# Fitting an antibody to a charged helical surface

How does a binder grip a surface where acids and bases crowd around nonpolar side chains? Covering the nonpolar parts can help, but any charge buried along with them needs a partner to replace the water it loses. That is the problem posed by this largely helical site on an ArnR1-like winged helix-turn-helix domain-containing protein from Metallosphaera.

Target sequence: MKSRRTSIEIVADILEVVSSGSGSKSSVMKNANLSEGLAGKYLDILRSKGLIDYVEGSYKLTEKGRQMLANFREIRKLELRLNELLNSTISQLS

Starting antibody Fv: VH: QVQLKESGPGLVAPSQSLSITCTVSGFVLTSYNDNWIRQPPGKGLEWLGMIESDGSTTYNSALKSRLSITKDNSKSQVFLKMNSLQTDDTARYYCARVVAGLFFRHEFVYWGQGTLVTVSA VL: DIQMTQTTSSLSASLGDRVTISCRASHDIFGELNWYQQKPDGTLKLLIYYADYLMSGVPSRFSGSGSGTDYSLTISNLEQEDVATYFCQQGKSSPVTFGGGTKLEIK

This is the structural model for those sequences.
Amino acid sequence: MKSRRTSIEIVADILEVVSSGSGSKSSVMKNANLSEGLAGKYLDILRSKGLIDYVEGSYKLTEKGRQMLANFREIRKLELRLNELLNSTISQLS
Amino acid sequence: QVQLKESGPGLVAPSQSLSITCTVSGFVLTSYNDNWIRQPPGKGLEWLGMIESDGSTTYNSALKSRLSITKDNSKSQVFLKMNSLQTDDTARYYCARVVAGLFFRHEFVYWGQGTLVTVSA
Amino acid sequence: DIQMTQTTSSLSASLGDRVTISCRASHDIFGELNWYQQKPDGTLKLLIYYADYLMSGVPSRFSGSGSGTDYSLTISNLEQEDVATYFCQQGKSSPVTFGGGTKLEIK
């Protein structure tokens, strides 16, 4: 069973795929592991929010989309740093 | 700090079953997924499967028919069972923990020291 | 399944050298690439996650790079404690898979 993803995780996965130059709907379906209906839903949302544009037959990140992807990448880093800090601090109490 | 330690049988005869226990100590503040990974002598690492906080399991399909991963949260223990052992199942067996957060993750942050299991007649 | 290849299985270098260990994925893994150090006693440690983010406590002489299918680990200013086997690992799809490892020795 594939692990369940939140909407935020799906958005991050789509932005990664589009950022790599694989911005066709079929590439998003394959590389973000989405059904056709779900891929269409998220691509429409992301386009309506100004995070991606449809250019010359494929989706491309906008400047806003690139910034959001950069933020997701930083969040991944900060999550592990937070975990490390929490564990080191709590271990001093035991 | 989170520590993992594997405890296993050492030597097992072919066709028998393997049972290994991973005991986790330390204070746990986050969600996590626990994983089993093995390494045959002189070879690379092979992921066997994982168990999530809610008990959901995922197995390497190449080995799925022989594997069972379970846990006992009250004892902070994760268990690996592998059936029908053969000599090529000889390996060091590791448990490893993924720290879960907003994103589902696959980096193994905490490792046990590994326990050697030898399958020999 | 995504296959991970480390074509160099063994590498010898001198103290102070800069070494680069390569890792190639059979499919685009979109930066979901981790690096591990295995010491001779068998202990494993996560060094770098998501291609280039250094774990806390890992010396800054370690760095990661790459995208798509091609990734590398660089150790600058090699030290004796860096004697280990280095594994890459993809986290993009199940099953999780590792490279075959690169054993680093100091001559």

All structures and binding outcomes here are predictions from modeled interfaces, and none is measured. Each candidate is compared with the parent sequence, the best design up to that point. Numbering is sequential along each chain. Antibody residues are marked heavy-chain or light-chain, and unmarked residues belong to the target.

## Candidate 1

Q: What does light-chain Y50→L do in CDR-L2?

A: It ranks higher and becomes the parent sequence. Leucine keeps the tyrosine's contact with target R76 but gives up a hydrogen bond to E16. Meanwhile, light-chain E32 trades an unfavorable approach to D13 for a salt bridge with R76, so the benefit may come from better pairing of neighboring charges.

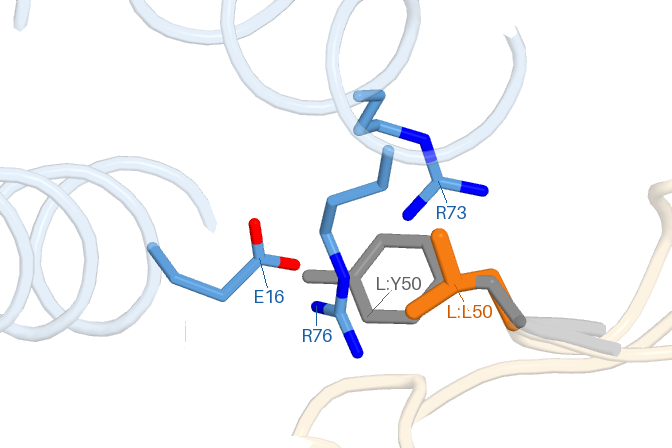
Light-chain Y50→L beside target E16, R73 and R76, with the old side chain gray, the new one orange and target residues blue. These views use one predicted model apiece and draw its polar contacts as dashes; a bond that most other predictions lack is treated as absent in the text.

## Candidate 2

Q: How does light-chain Y53→E fare in the same loop?

A: Predicted affinity is higher, and the mutation is kept. Tyrosine rests against target K77, whereas glutamate forms salt bridges with both R73 and K77. An acid plausibly suits this basic patch, though heavy-chain contacts near N87 and I90 also shift.

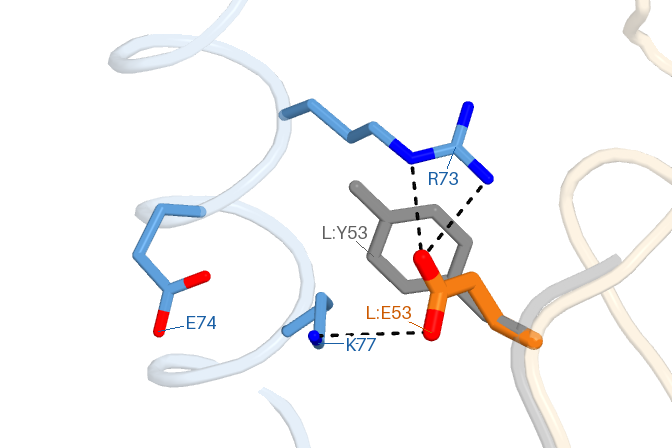
Light-chain Y53→E with target R73, E74 and K77.

## Candidate 3

Q: What happens with heavy-chain F104→Y in CDR-H3, light-chain F30→Y in CDR-L1 and light-chain S56→R in CDR-L2?

A: The candidate ranks lower and is dropped. Each new tyrosine loses a contact, heavy-chain Y104 with target M1 and light-chain Y30 with N31. The arginine reaches E84 but brings positive charge close to R81. Repulsion may contribute, although the three mutations cannot be separated here.

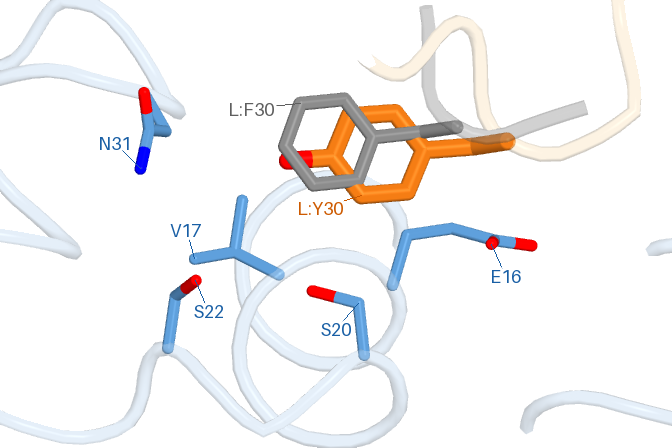
Light-chain F30→Y with target E16, V17, S20 and N31.

## Candidate 4

Q: What about light-chain M55→Y and S56→H, both in CDR-L2?

A: The ranking is about level, so the parent sequence stays. The old side chains only graze the target. Now tyrosine hydrogen-bonds to E84 and histidine to R81, but these bonds may merely replace ones made with water.

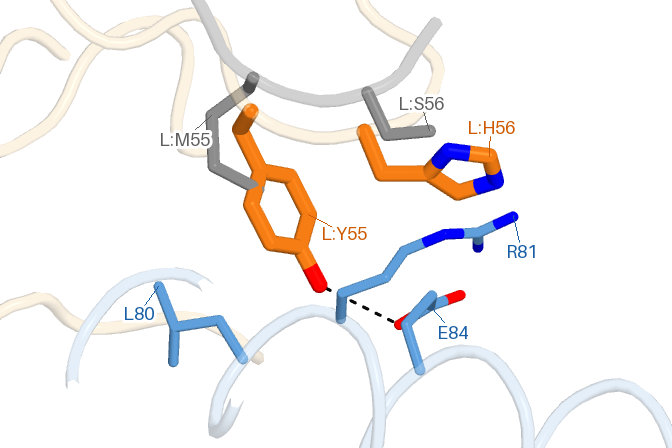
Light-chain M55→Y and S56→H with target L80, R81 and E84.

## Candidate 5

Q: Does heavy-chain T58→S in CDR-H2 matter?

A: Predicted affinity hardly moves, and the mutation is left behind. Threonine brushes target M1, and serine brushes M1 and K2. So loose a contact probably has little use for a methyl group.

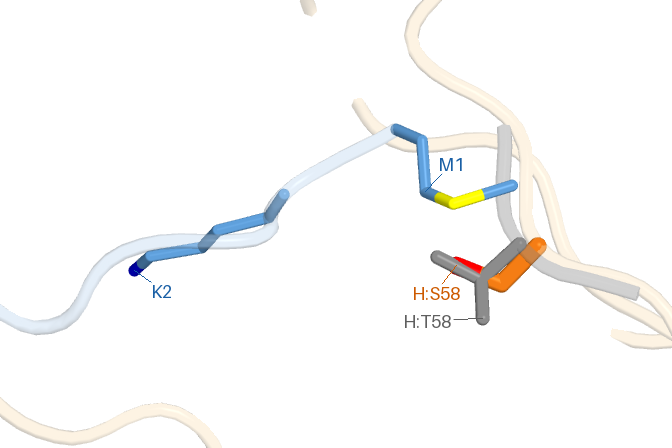
Heavy-chain T58→S with target M1 and K2.

## Candidate 6

Q: What follows from light-chain E32→N in CDR-L1 together with light-chain L50→Y?

A: The pair is predicted to boost binding, and both are carried forward. Asparagine exchanges the glutamate's salt bridge with target R76 for a hydrogen bond to E16. The restored tyrosine lies against R73 and R76, as leucine did, while heavy-chain R105 gains a salt bridge with D13. A neutral amide may suit these mixed charges, and the preference at light-chain 50 may depend on its neighbors, but neither mutation is isolated.

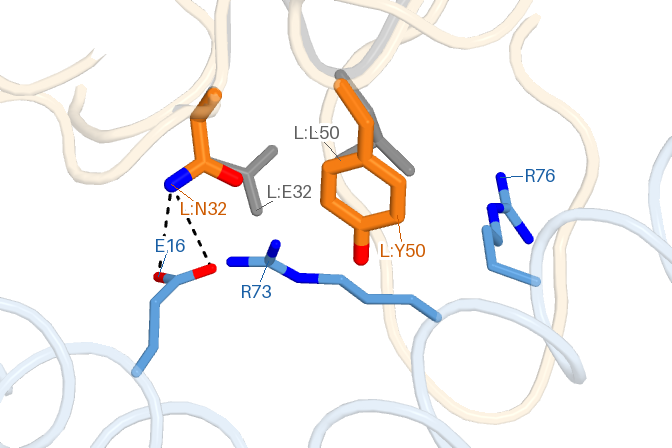
Light-chain L50→Y and E32→N with target E16, R73 and R76.

## Candidate 7

Q: What is the effect of light-chain F30→N?

A: It comes out behind in the prediction and is discarded. Phenylalanine covers target E16, V17, S20 and N31, while asparagine offers only a hydrogen bond to S19. A small polar group seems a poor substitute for that broad ring.

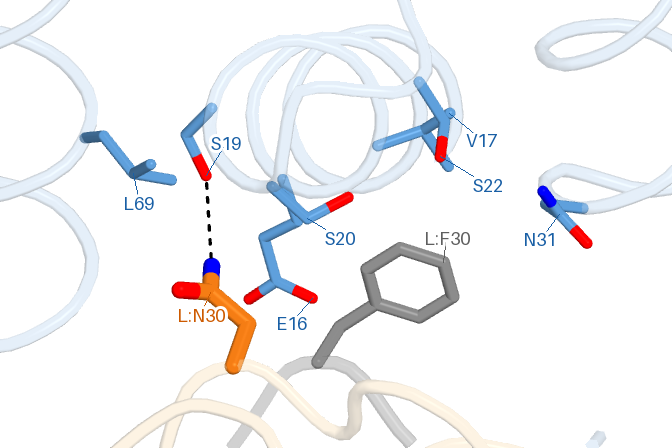
Light-chain F30→N with target E16, V17, S19, S20 and N31.

## Candidate 8

Q: How does heavy-chain S56→D fare in CDR-H2?

A: It ranks about the same and is not kept. Serine skims target S3, and aspartate finds no lasting partner, so the added charge presumably stays in water.

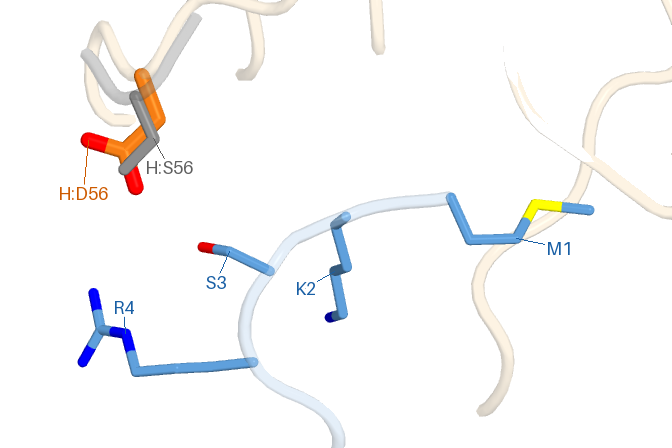
Heavy-chain S56→D with target K2, S3 and R4.

## Candidate 9

Q: What if heavy-chain N33→Y in CDR-H1 accompanies light-chain F30→Y?

A: The prediction is essentially a tie, and the parent sequence stands. Heavy-chain Y33 just reaches target K2, where asparagine had no steady contact. Light-chain Y30 still covers E16, V17 and S20 but loses N31.

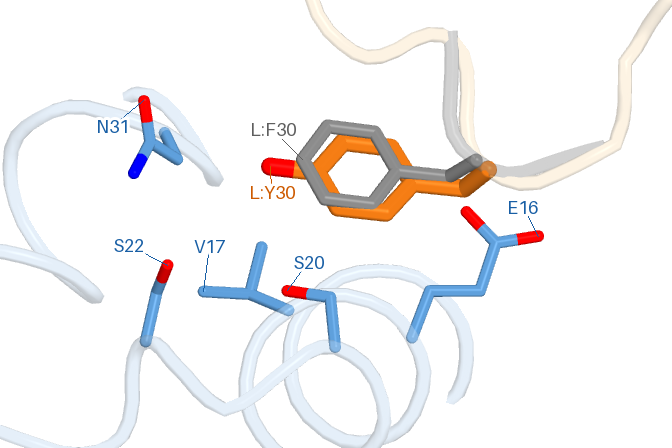
Light-chain F30→Y with target E16, V17, S20 and N31.

## Candidate 10

Q: And light-chain F30→Y alone?

A: Predicted affinity is about unchanged, so phenylalanine stays. Tyrosine again keeps target E16, V17 and S20 while losing N31. Set beside the asparagine result, this suggests that the ring matters and the hydroxyl adds little.

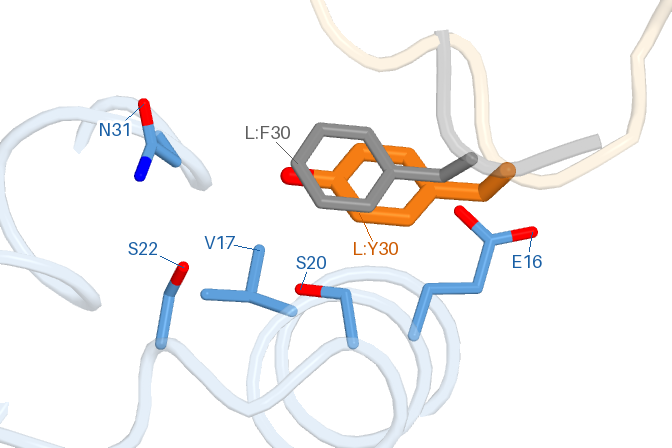
Light-chain F30→Y with target E16, V17, S20 and N31.

## Candidate 11

Q: What do heavy-chain Y32→H in CDR-H1 and heavy-chain V99→D in CDR-H3 do together?

A: They are predicted to diminish binding sharply, and both are dropped. Histidine loses the tyrosine's hydrogen bonds to target N83 and N87. Aspartate still touches N83 but loses the valine's contact with L80 and its backbone hydrogen bond to R76. A charge is probably ill suited to the nonpolar L80, though either mutation could drive the loss.

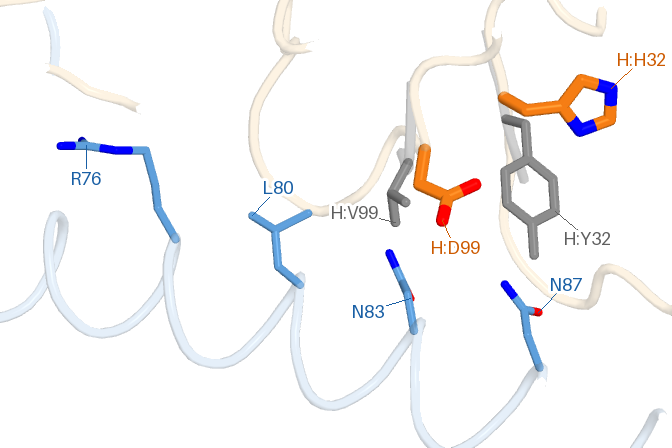
Heavy-chain V99→D and Y32→H with target R76, L80, N83 and N87.

## Candidate 12

Q: What happens on reversing an earlier mutation with light-chain E53→Y?

A: The two rank about equally, and glutamate is retained. Its salt bridge with target K77 gives way to a ring lying against R73 and K77. These long basic side chains can apparently accept either partner, so the earlier advantage of glutamate seems to depend on context.

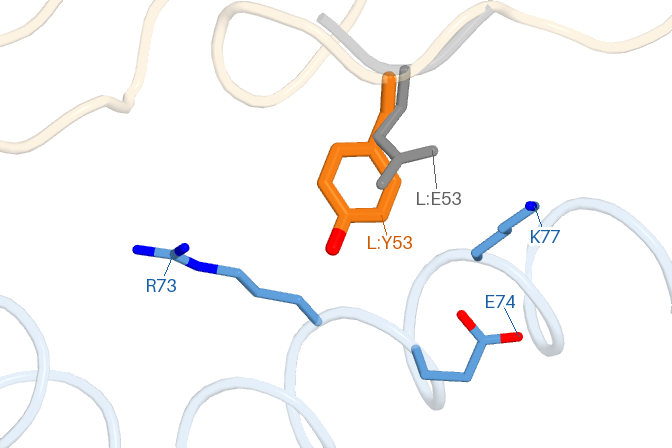
Light-chain E53→Y with target R73, E74 and K77.

## Candidate 13

Q: How does heavy-chain S56→Y fare alongside heavy-chain L102→H and F104→Q in CDR-H3?

A: The trio comes out ahead in the prediction and becomes the parent sequence. Where serine skimmed target S3, tyrosine hydrogen-bonds to it and rests against R4, which also gains salt bridges with heavy-chain E52 and D54. Histidine keeps the backbone hydrogen bond to E79 but loses the leucine's contacts with I8, F72 and I75. Glutamine, like the phenylalanine before it, makes only glancing contact. The new hold on R4 may explain the gain, but no single mutation can be credited.

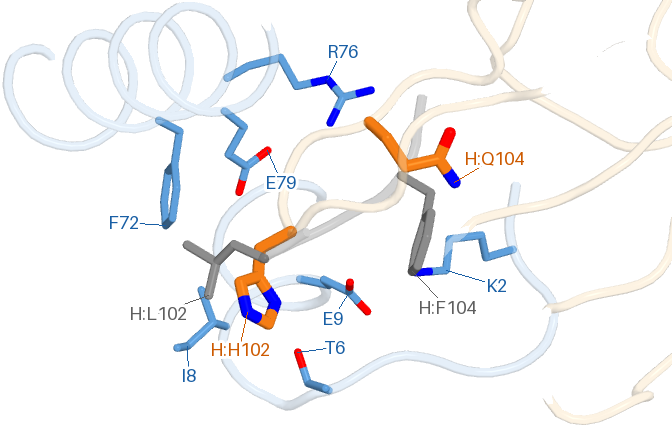
Heavy-chain L102→H and F104→Q with target K2, I8, F72, R76 and E79.

## Candidate 14

Q: What does heavy-chain V28→I do in CDR-H1?

A: The ranking holds roughly steady, and valine stays. Isoleucine loses the contacts with target L86 and I90 and a backbone hydrogen bond to N87, while light-chain G91 gains a backbone bond to M1. The contacts do not clearly explain the tie.

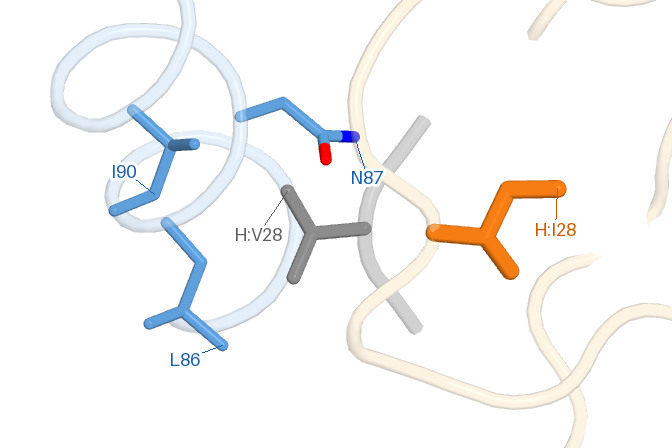
Heavy-chain V28→I with target L86, N87 and I90.

## Candidate 15

Q: What comes of light-chain D28→N in CDR-L1?

A: Predicted affinity is much the same, and the mutation is not adopted. Both side chains only brush target S20 and S22, so the charge appears unimportant here.

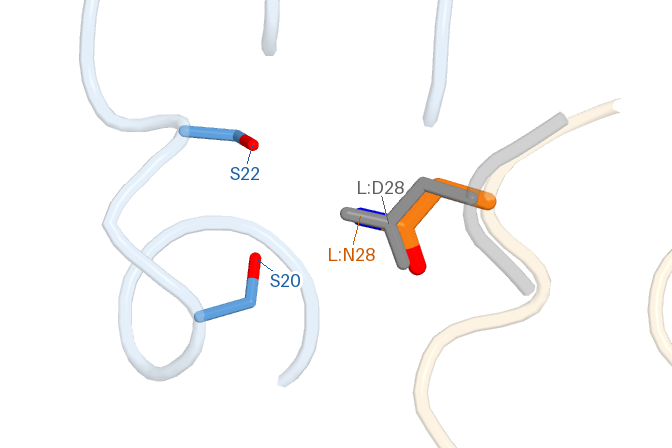
Light-chain D28→N with target S20 and S22.

## Candidate 16

Q: What about heavy-chain E107→L in CDR-H3 with light-chain Y49→F in the framework?

A: The candidate ranks far lower and is discarded. Leucine touches target L80 but forfeits the glutamate's salt bridge with R76. Phenylalanine keeps the tyrosine's contact with L80 and adds K77, while heavy-chain V99 loses its hold on R76 and L80. Depriving R76 of its countercharge is a plausible cause, though the mutations are not tested separately.

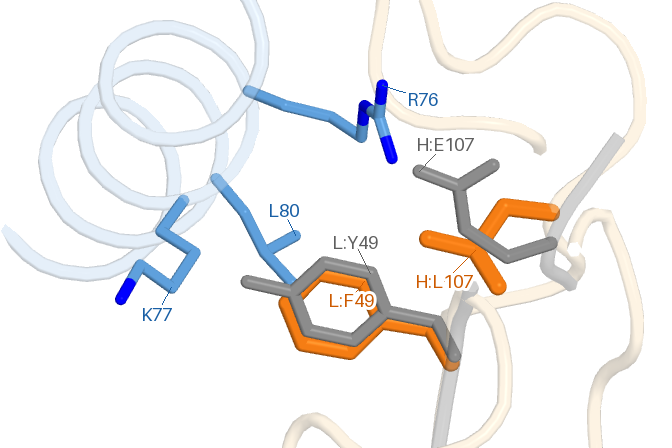
Light-chain Y49→F and heavy-chain E107→L with target R76, K77 and L80.

## The resulting design

The best design is candidate 13, which ranks far higher than the start and has a confidently predicted interface. It carries heavy-chain S56→Y, L102→H and F104→Q, with light-chain E32→N and Y53→E.

Final sequence: VH: QVQLKESGPGLVAPSQSLSITCTVSGFVLTSYNDNWIRQPPGKGLEWLGMIESDGYTTYNSALKSRLSITKDNSKSQVFLKMNSLQTDDTARYYCARVVAGHFQRHEFVYWGQGTLVTVSA VL: DIQMTQTTSSLSASLGDRVTISCRASHDIFGNLNWYQQKPDGTLKLLIYYADELMSGVPSRFSGSGSGTDYSLTISNLEQEDVATYFCQQGKSSPVTFGGGTKLEIK

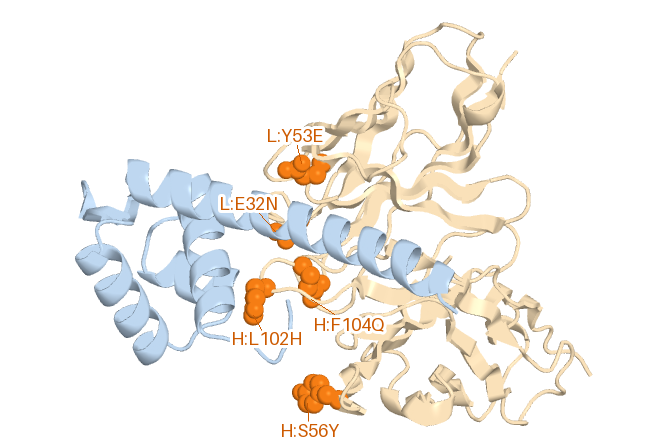
The final complex, with the target pale blue, the binder pale orange and side chains that differ from the start as orange spheres.

## What this target wants from a binder

The predictions favor partners for the target's charges. Heavy-chain E107 pairs with R76, heavy-chain R105 with D13 and E16, and heavy-chain E52 and D54 with R4, beside the ring of heavy-chain Y56. Neutral light-chain N32 hydrogen-bonds to E16, and light-chain 53 can meet R73 and K77 with glutamate or tyrosine.

They also favor nonpolar cover: an aromatic ring at light-chain 30 over V17 and its neighbors, and heavy-chain V99 against L80. Heavy-chain F103 lies against A12, L69 and F72 in the model, although it is never varied.

The clearest single change to avoid is a small polar residue at light-chain 30. The largest predicted losses come from paired mutations, one putting an acid at heavy-chain 99 while replacing heavy-chain Y32, the other removing the acid at heavy-chain 107 along with the hydroxyl of light-chain Y49. Those residues are best preserved, while small changes at loosely touching edge positions are predicted to offer little.